# Refining a helical minibinder against PilT

The target was the twitching motility protein PilT from Actinomycetota, possibly represented here by a single domain.

Target sequence: MSLVLDAGALLAIDRRDRQVGAILRVAQQERIAVRTSPAAVAQVWRHGARQAQLAKILAGVAAPPLDLETGRRLGALLGVAGGSDVVDAHVASLARADDRVLTSDPDDLRDLLDALAVEADVVRV

Starting minibinder, 67 residues: SAKKFFFDFLKVASSVASEMAKKGVSDEESNKVWDIMYAKFRALRAAGIYDPSKLNELAKAMKKRVS

In silico complex, binder last:
Amino acid sequence: MSLVLDAGALLAIDRRDRQVGAILRVAQQERIAVRTSPAAVAQVWRHGARQAQLAKILAGVAAPPLDLETGRRLGALLGVAGGSDVVDAHVASLARADDRVLTSDPDDLRDLLDALAVEADVVRV
Amino acid sequence: SAKKFFFDFLKVASSVASEMAKKGVSDEESNKVWDIMYAKFRALRAAGIYDPSKLNELAKAMKKRVS
Repeated sequence: MSLVLDAGALLAIDRRDRQVGAILRVAQQERIAVRTSPAAVAQVWRHGARQAQLAKILAGVAAPPLDLETGRRLGALLGVAGGSDVVDAHVASLARADDRVLTSDPDDLRDLLDALAVEADVVRV
Repeated sequence: SAKKFFFDFLKVASSVASEMAKKGVSDEESNKVWDIMYAKFRALRAAGIYDPSKLNELAKAMKKRVS
């Protein structure tokens, strides 16, 4: 059981959203692993000096690379799902059974998780 | 377990959040609902009461509040 963050969840961290902050605090206390896509980070990271809270949280978050093998798998996924959002596809691909994907757009993430046949839930943030 | 209870809380909180988004609930009211839900979750967690039915009761009450 782990958490996966999409770009919307990263934005919420950056704006110090109370809900996302509380969720990540409990996850730290329970030693729950947290992952995100480096591409989702790229969508929200601009000036590290102005994004201190995001920088602090990311220090404890795993960001598996989008390597060539992953790129091929994401392309195949998008072909099946009928979408084009590579970043959301990478985020969804990081989810395992019983994980929670924190997202501001639960419908898009749910479609991708269904196409992957992964038993993970989305959490609207 | 404590981890599972936390994930149960996330599920019900997300369901309430989706209801509030659908109904266009203000940020002020959304924050109040979150504070109520999180306070109850914290109290149950501190007491070691990992009962999903209490979370379901809470979620139903919050959905009624924002109706």

All structures and binding outcomes described here were computed, and none was measured.

The starting design rested on the target through two helices. On helix 1, binder Phe6 lay against target Ile23, Val26, Ala27 and Ile32, with binder Lys3, Phe7 and Leu10 in contact nearby. Farther along, binder Ser14, Ala17, Ser18 and Ala21 followed the target strand bearing Val123 and Arg124. On helix 2, binder Trp34, Asp35, Tyr38 and Arg45 faced the target helix running from Arg18 to Glu30.

Each design made one replacement in the template, meaning the best binder found up to that point.

## 1. R45E

Reversing the charge at position 45 with R45E was predicted to destabilize the complex severely. In the template, binder Arg45 formed a hydrogen bond with target Gln29 and a salt bridge with target Glu30. The variant could not be placed reliably, so its contacts were unknown. A glutamate facing Glu30 would plausibly turn attraction into repulsion.

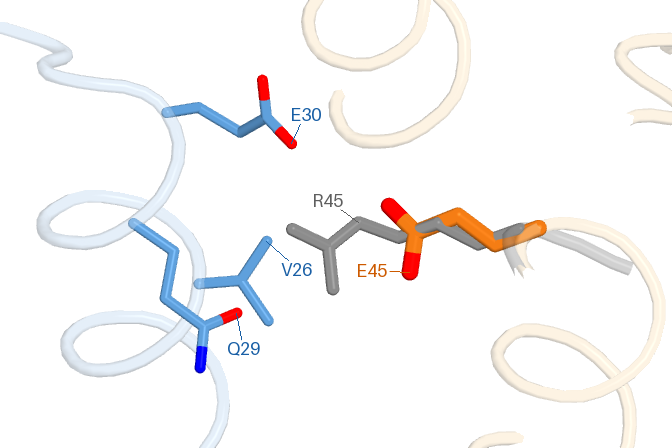
R45E laid onto the template's pose, with the old side chain in gray, the new one in orange, and target Val26, Gln29 and Glu30 in blue. Throughout, dashed lines are the polar contacts of just the one model drawn; the text follows the consensus of the predictions, so the two can differ.

## 2. W34R

W34R, on helix 2, greatly underperformed the template in silico. Binder Trp34 had rested against target Gln19 and Ile23. Arginine stayed against Gln19, hydrogen-bonded to it and formed a salt bridge with target Asp17, but did not reach Ile23. Binder Tyr38 and Arg45 gained contacts along the target helix, while binder Phe7 lost target Asp99. The new polar bonds apparently could not substitute for a broad aromatic ring.

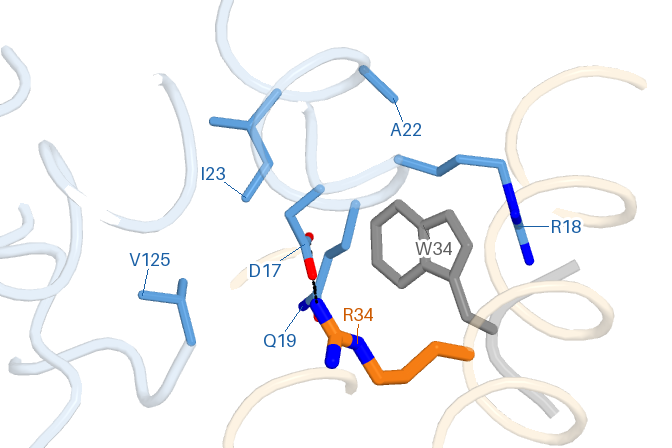
W34R with target Asp17, Arg18, Gln19, Ala22 and Ile23.

## 3. R45V

The replacement R45V was expected to reduce affinity. Valine, short and nonpolar, made no lasting target contact where arginine had bonded to Gln29 and Glu30. Binder Phe6 also lost target Ala27, and binder Phe7 lost target Asp99. The penalty was milder than with glutamate, suggesting that removing the arginine's bonds carried one cost and adding a negative charge another.

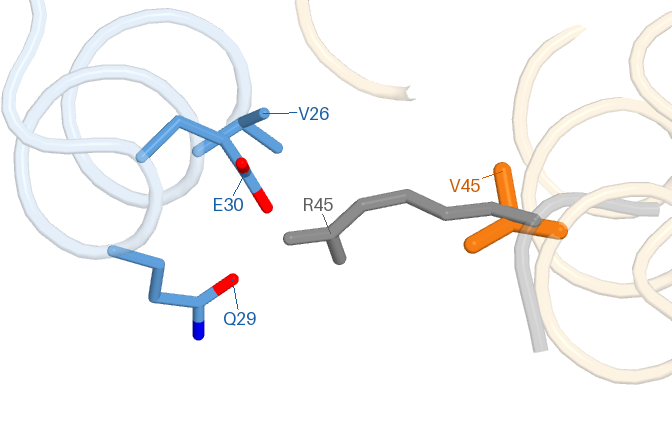
R45V beside target Val26, Gln29 and Glu30.

## 4. D35N

D35N, which swapped an acid on helix 2 for its amide, was predicted to be neutral, and the template stayed unchanged. The salt bridge from binder Asp35 to target Arg18 disappeared, and asparagine found no consistent partner. Binder Ser14 and Ala17 also lost their contacts with the target strand, so the contacts alone did not explain the tolerance. Salt bridges open to water often contribute little, which may have applied here.

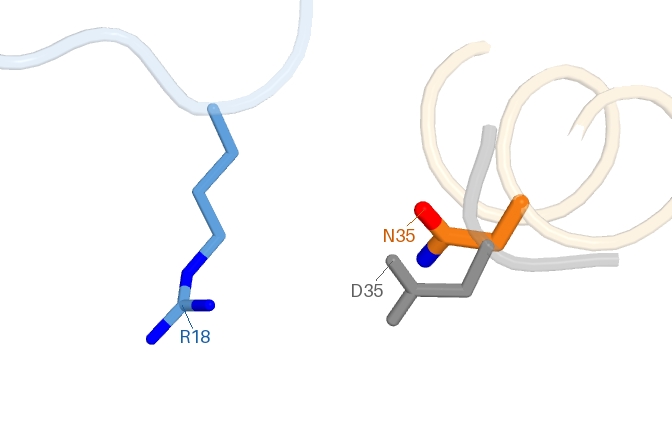
D35N opposite target Arg18.

## 5. F7Y

Adding a ring hydroxyl on helix 1 through F7Y was predicted to be strongly deleterious. Binder Phe7 had nestled among target Met1, Ser2, Leu3, Ile32, Asp99 and Arg100, with a backbone hydrogen bond to Arg100. Tyrosine kept only the packing against Met1 and Arg100, although binder Asp35 gained packing against target Arg18. The pocket probably lacked the room or the bonding partner that a buried hydroxyl needs.

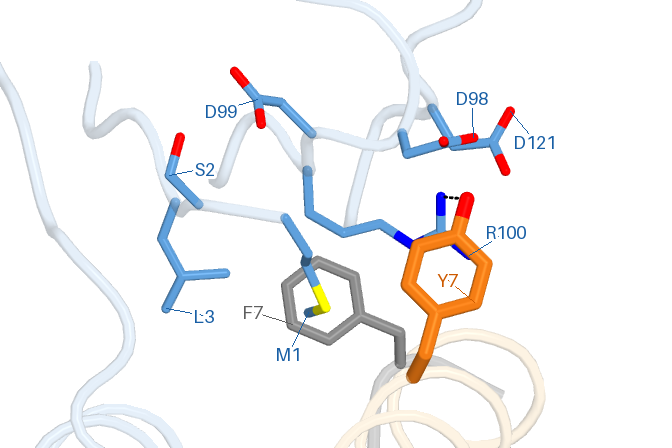
F7Y among target Met1, Ser2, Leu3, Asp99 and Arg100.

## 6. S18D

S18D, farther along helix 1, was expected to enhance affinity. Binder Ser18 had formed a hydrogen bond with target Arg124, and aspartate turned this into a salt bridge. The likely advantage was a negative charge on a short side chain already well placed beside the positive guanidinium group. This design became the template.

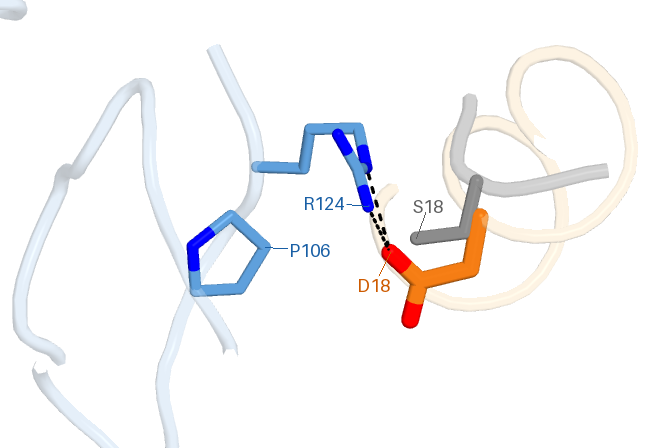
S18D with target Pro106 and Arg124.

## 7. F7E

On the new template, F7E was predicted to destabilize the complex greatly. Phenylalanine had filled the target pocket around Leu3 and Ile32, whereas the glutamate variant yielded no trustworthy binding arrangement. Burying a carboxylate means stripping away tightly held water, and that cost probably compounded the loss of the ring.

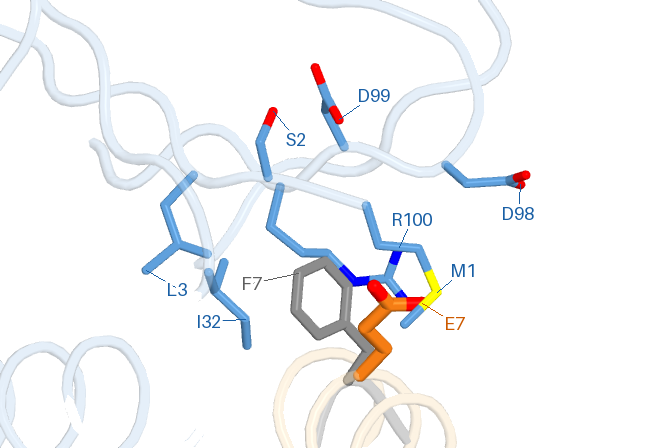
F7E laid onto the template's pose, near target Met1, Leu3, Ile32, Asp99 and Arg100.

## 8. L10P

With L10P in the middle of helix 1, the design underperformed the template in silico. Binder Leu10 had leaned on target Ile23. Proline touched both Ala22 and Ile23 of the target, but the binder sat in a different pose. Proline lacks the backbone amide hydrogen used in helical bonding, so a distorted helix may have outweighed the added contact.

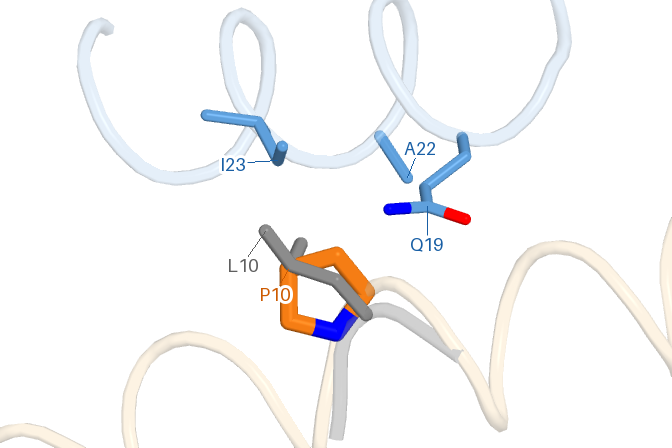
L10P with the old binder laid onto the new pose, beside target Gln19, Ala22 and Ile23.

## 9. F7D

F7D was expected to reduce affinity sharply. Aspartate formed a salt bridge with target Arg100 but gave up the ring's packing throughout the pocket. Binder Phe6 now touched target Met1 and binder Leu10 touched Arg100, while binder Lys11 came close to that arginine's like charge. On helix 2, Trp34 lost target Ile23 and Tyr38 lost target Val26. A charge pair seemed poor compensation for an emptied pocket.

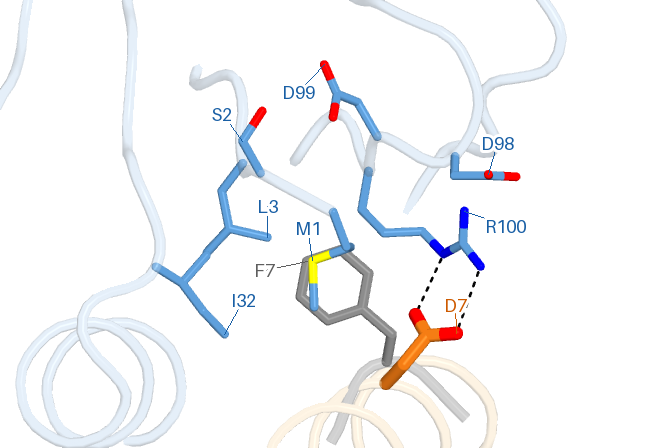
F7D with target Met1, Leu3, Ile32, Asp99 and Arg100.

## 10. F7Y

F7Y, this time made on the template carrying Asp18, underperformed by a wide margin in silico. No dependable pose emerged to compare with the phenylalanine's fit among target Met1, Leu3 and Ile32. The outcome agreed with design 5 and suggested that the salt bridge farther along the helix could not offset a mismatch at this pocket.

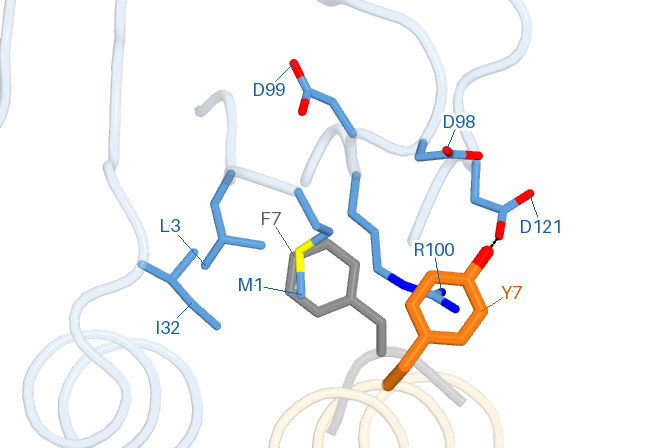
F7Y near target Met1, Leu3, Ile32, Asp99 and Arg100.

## 11. Y38F

Removing a ring hydroxyl on helix 2 through Y38F was predicted to stabilize the complex. Binder Tyr38 had contacted target Ala22 and Val26, whereas phenylalanine lay against Ala22 and Ile23. Binder Trp34 gave up its own contact with Ile23, and binder Asp35 gained packing against target Arg18. The less polar ring may have settled more comfortably on this hydrophobic face of the target helix. The template now carried S18D/Y38F.

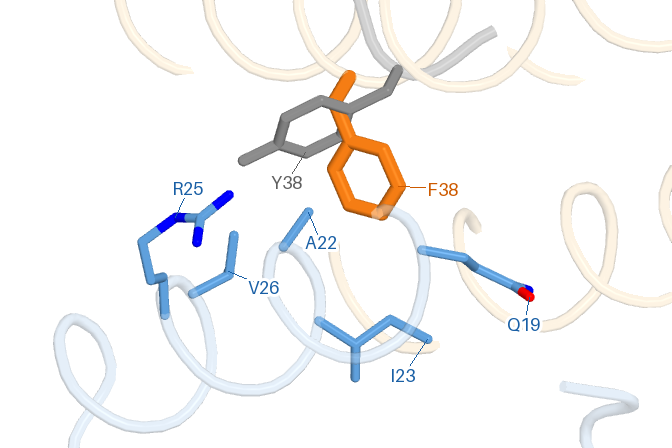
Y38F against target Gln19, Ala22, Ile23 and Val26.

## 12. S14E

S14E, on helix 1, was predicted to be deleterious. Binder Ser14 had touched target Val123 and hydrogen-bonded to the backbone of target Arg124. Glutamate preserved the contact with Val123 but lost the bond, probably because its longer side chain carried the oxygen atoms past the nearby backbone.

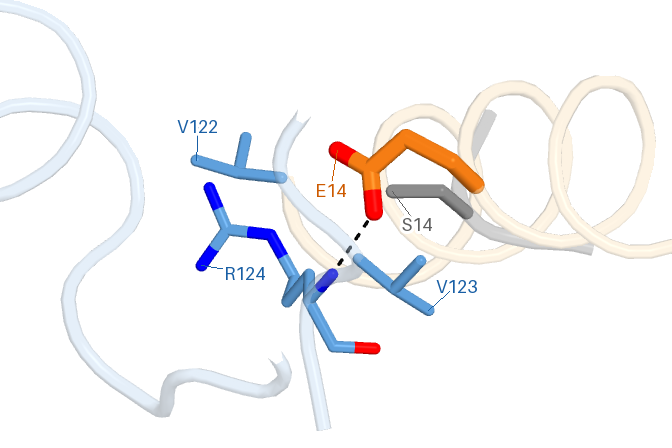
S14E alongside target Val122, Val123 and Arg124.

## 13. F6L

Exchanging an aromatic side chain for an aliphatic one with F6L was expected to reduce affinity greatly. From helix 1, binder Phe6 had spanned target Ile23, Val26, Ala27 and Ile32. Leucine reached only Val26. Being hydrophobic was apparently insufficient here, since the patch seemed to require the ring's reach and flat surface as well.

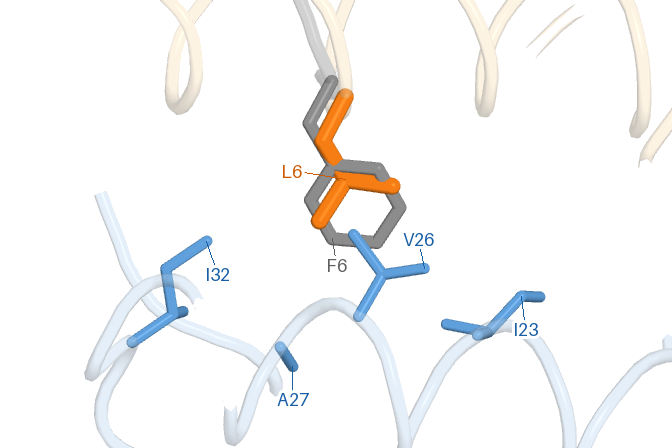
F6L facing target Ile23, Val26, Ala27 and Ile32.

## 14. S14D

The S14D design performed on a par with the template in silico and was not carried forward. Like serine, aspartate contacted target Val123 and hydrogen-bonded to the backbone of target Arg124. Aspartate and glutamate share a charge, so the comparison with design 12 pointed to side-chain length and the backbone bond as the deciding factors.

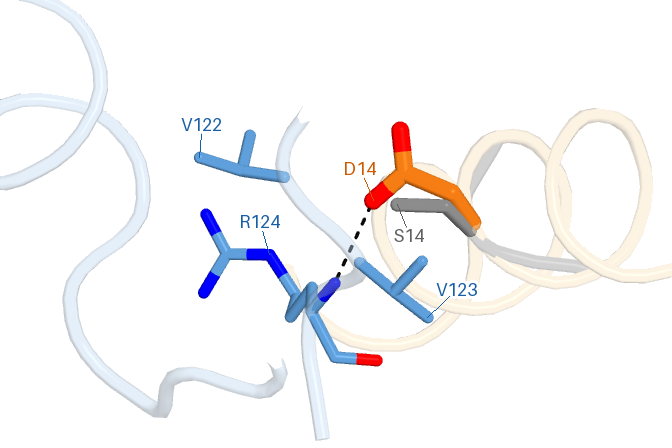
S14D alongside target Val122, Val123 and Arg124.

## 15. K3E

K3E, a charge reversal near the start of helix 1, was predicted to be neutral. Binder Lys3 had lain against target Glu30 and Ile32. Glutamate kept Ile32 and traded Glu30 for target Met1, touching it and hydrogen-bonding to its backbone, while binder Phe7 lost target Asp99. The gains and losses may have cancelled, and the template retained Lys3.

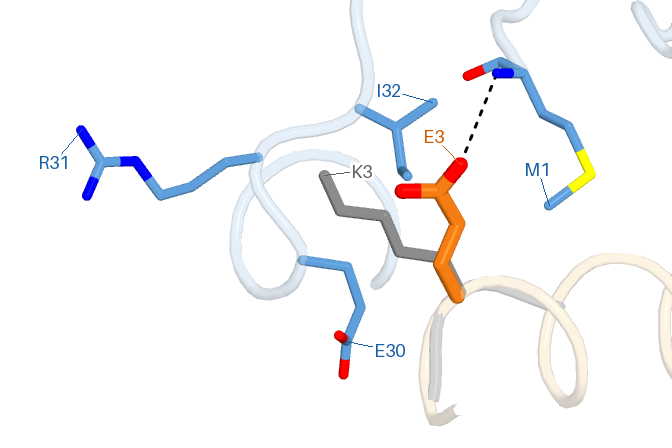
K3E with target Met1, Glu30, Arg31 and Ile32.

## 16. W34F

Shrinking the aromatic side chain at position 34 with W34F was predicted to be highly deleterious. In this template, binder Trp34 contacted only target Gln19, and phenylalanine kept that contact while adding target Ala22. However, binder Asn31 and Asp35 both lost their packing against target Arg18, and binder Phe38 shifted from target Ile23 to Val26. Together with W34R, this suggested that the bulky indole helped seat helix 2, a role its direct contacts understated.

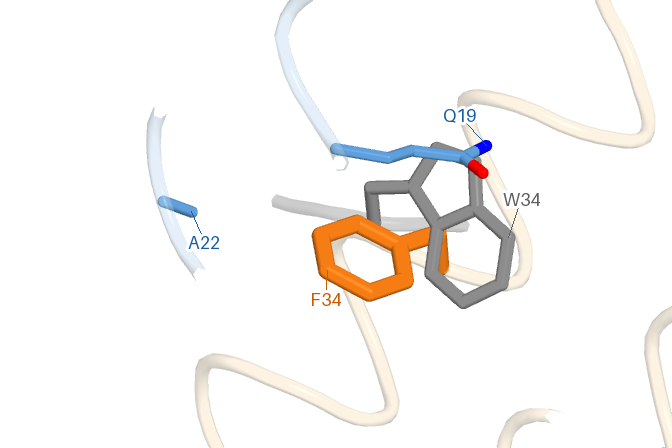
W34F beside target Gln19 and Ala22.

## 17. N31R

N31R, on helix 2, was expected to leave affinity about the same. Arginine lay against target Arg18 as binder Asn31 had, but it brought like charges together, and binder Asp35 lost its packing against Arg18. Flexible side chains and surrounding water may have softened the repulsion. The replacement was not kept.

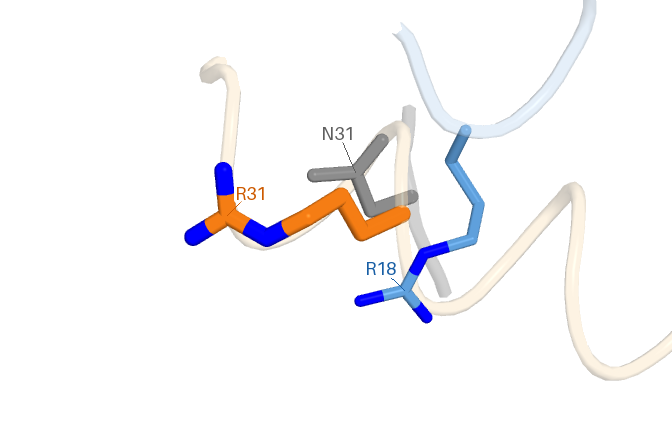
N31R next to target Arg18.

## The final design and what the target favored

The best binder was design 11, carrying S18D/Y38F, which far outperformed the starting design in silico and had a confidently predicted interface.

Final sequence: SAKKFFFDFLKVASSVADEMAKKGVSDEESNKVWDIMFAKFRALRAAGIYDPSKLNELAKAMKKRVS

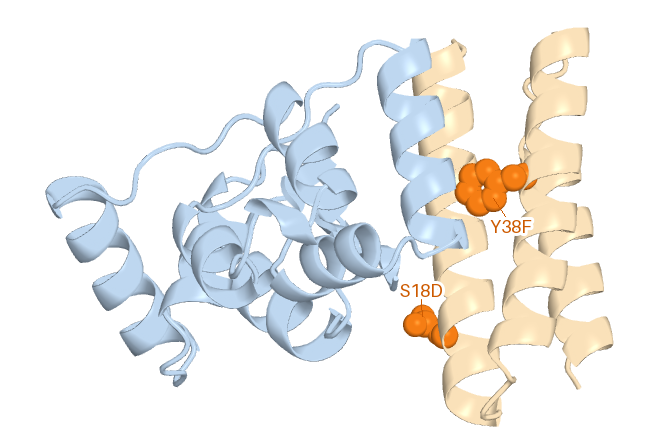
The whole final complex, with the target in pale blue, the binder in pale orange, and the side chains changed by S18D/Y38F as orange spheres.

The predictions favored an aromatic core with specific ring shapes. Binder Phe7 filled the pocket around target Leu3 and Ile32, and binder Phe6 covered the patch from target Ile23 to Ile32. On helix 2, tryptophan was preferred at position 34, beside target Gln19, and phenylalanine over tyrosine at position 38, against target Ala22 and Ile23. Binder Leu10 and Phe41 completed this surface, although Phe41 was never varied.

Around that core, the predictions favored complementary charges, with binder Asp18 facing target Arg124 and binder Arg45 facing target Glu30. Position 14 suited a short polar side chain, serine or aspartate, able to bond to the target backbone. Binder positions 3, 31 and 35 each tolerated the one replacement tried.

The changes to avoid, according to the predictions, were a hydroxyl or an acid at position 7, leucine at 6, proline at 10, glutamate at 14, arginine or phenylalanine at 34, and loss of the arginine at 45. A new salt bridge was predicted to help where it built on an existing polar contact, but not where it came at the expense of an aromatic ring.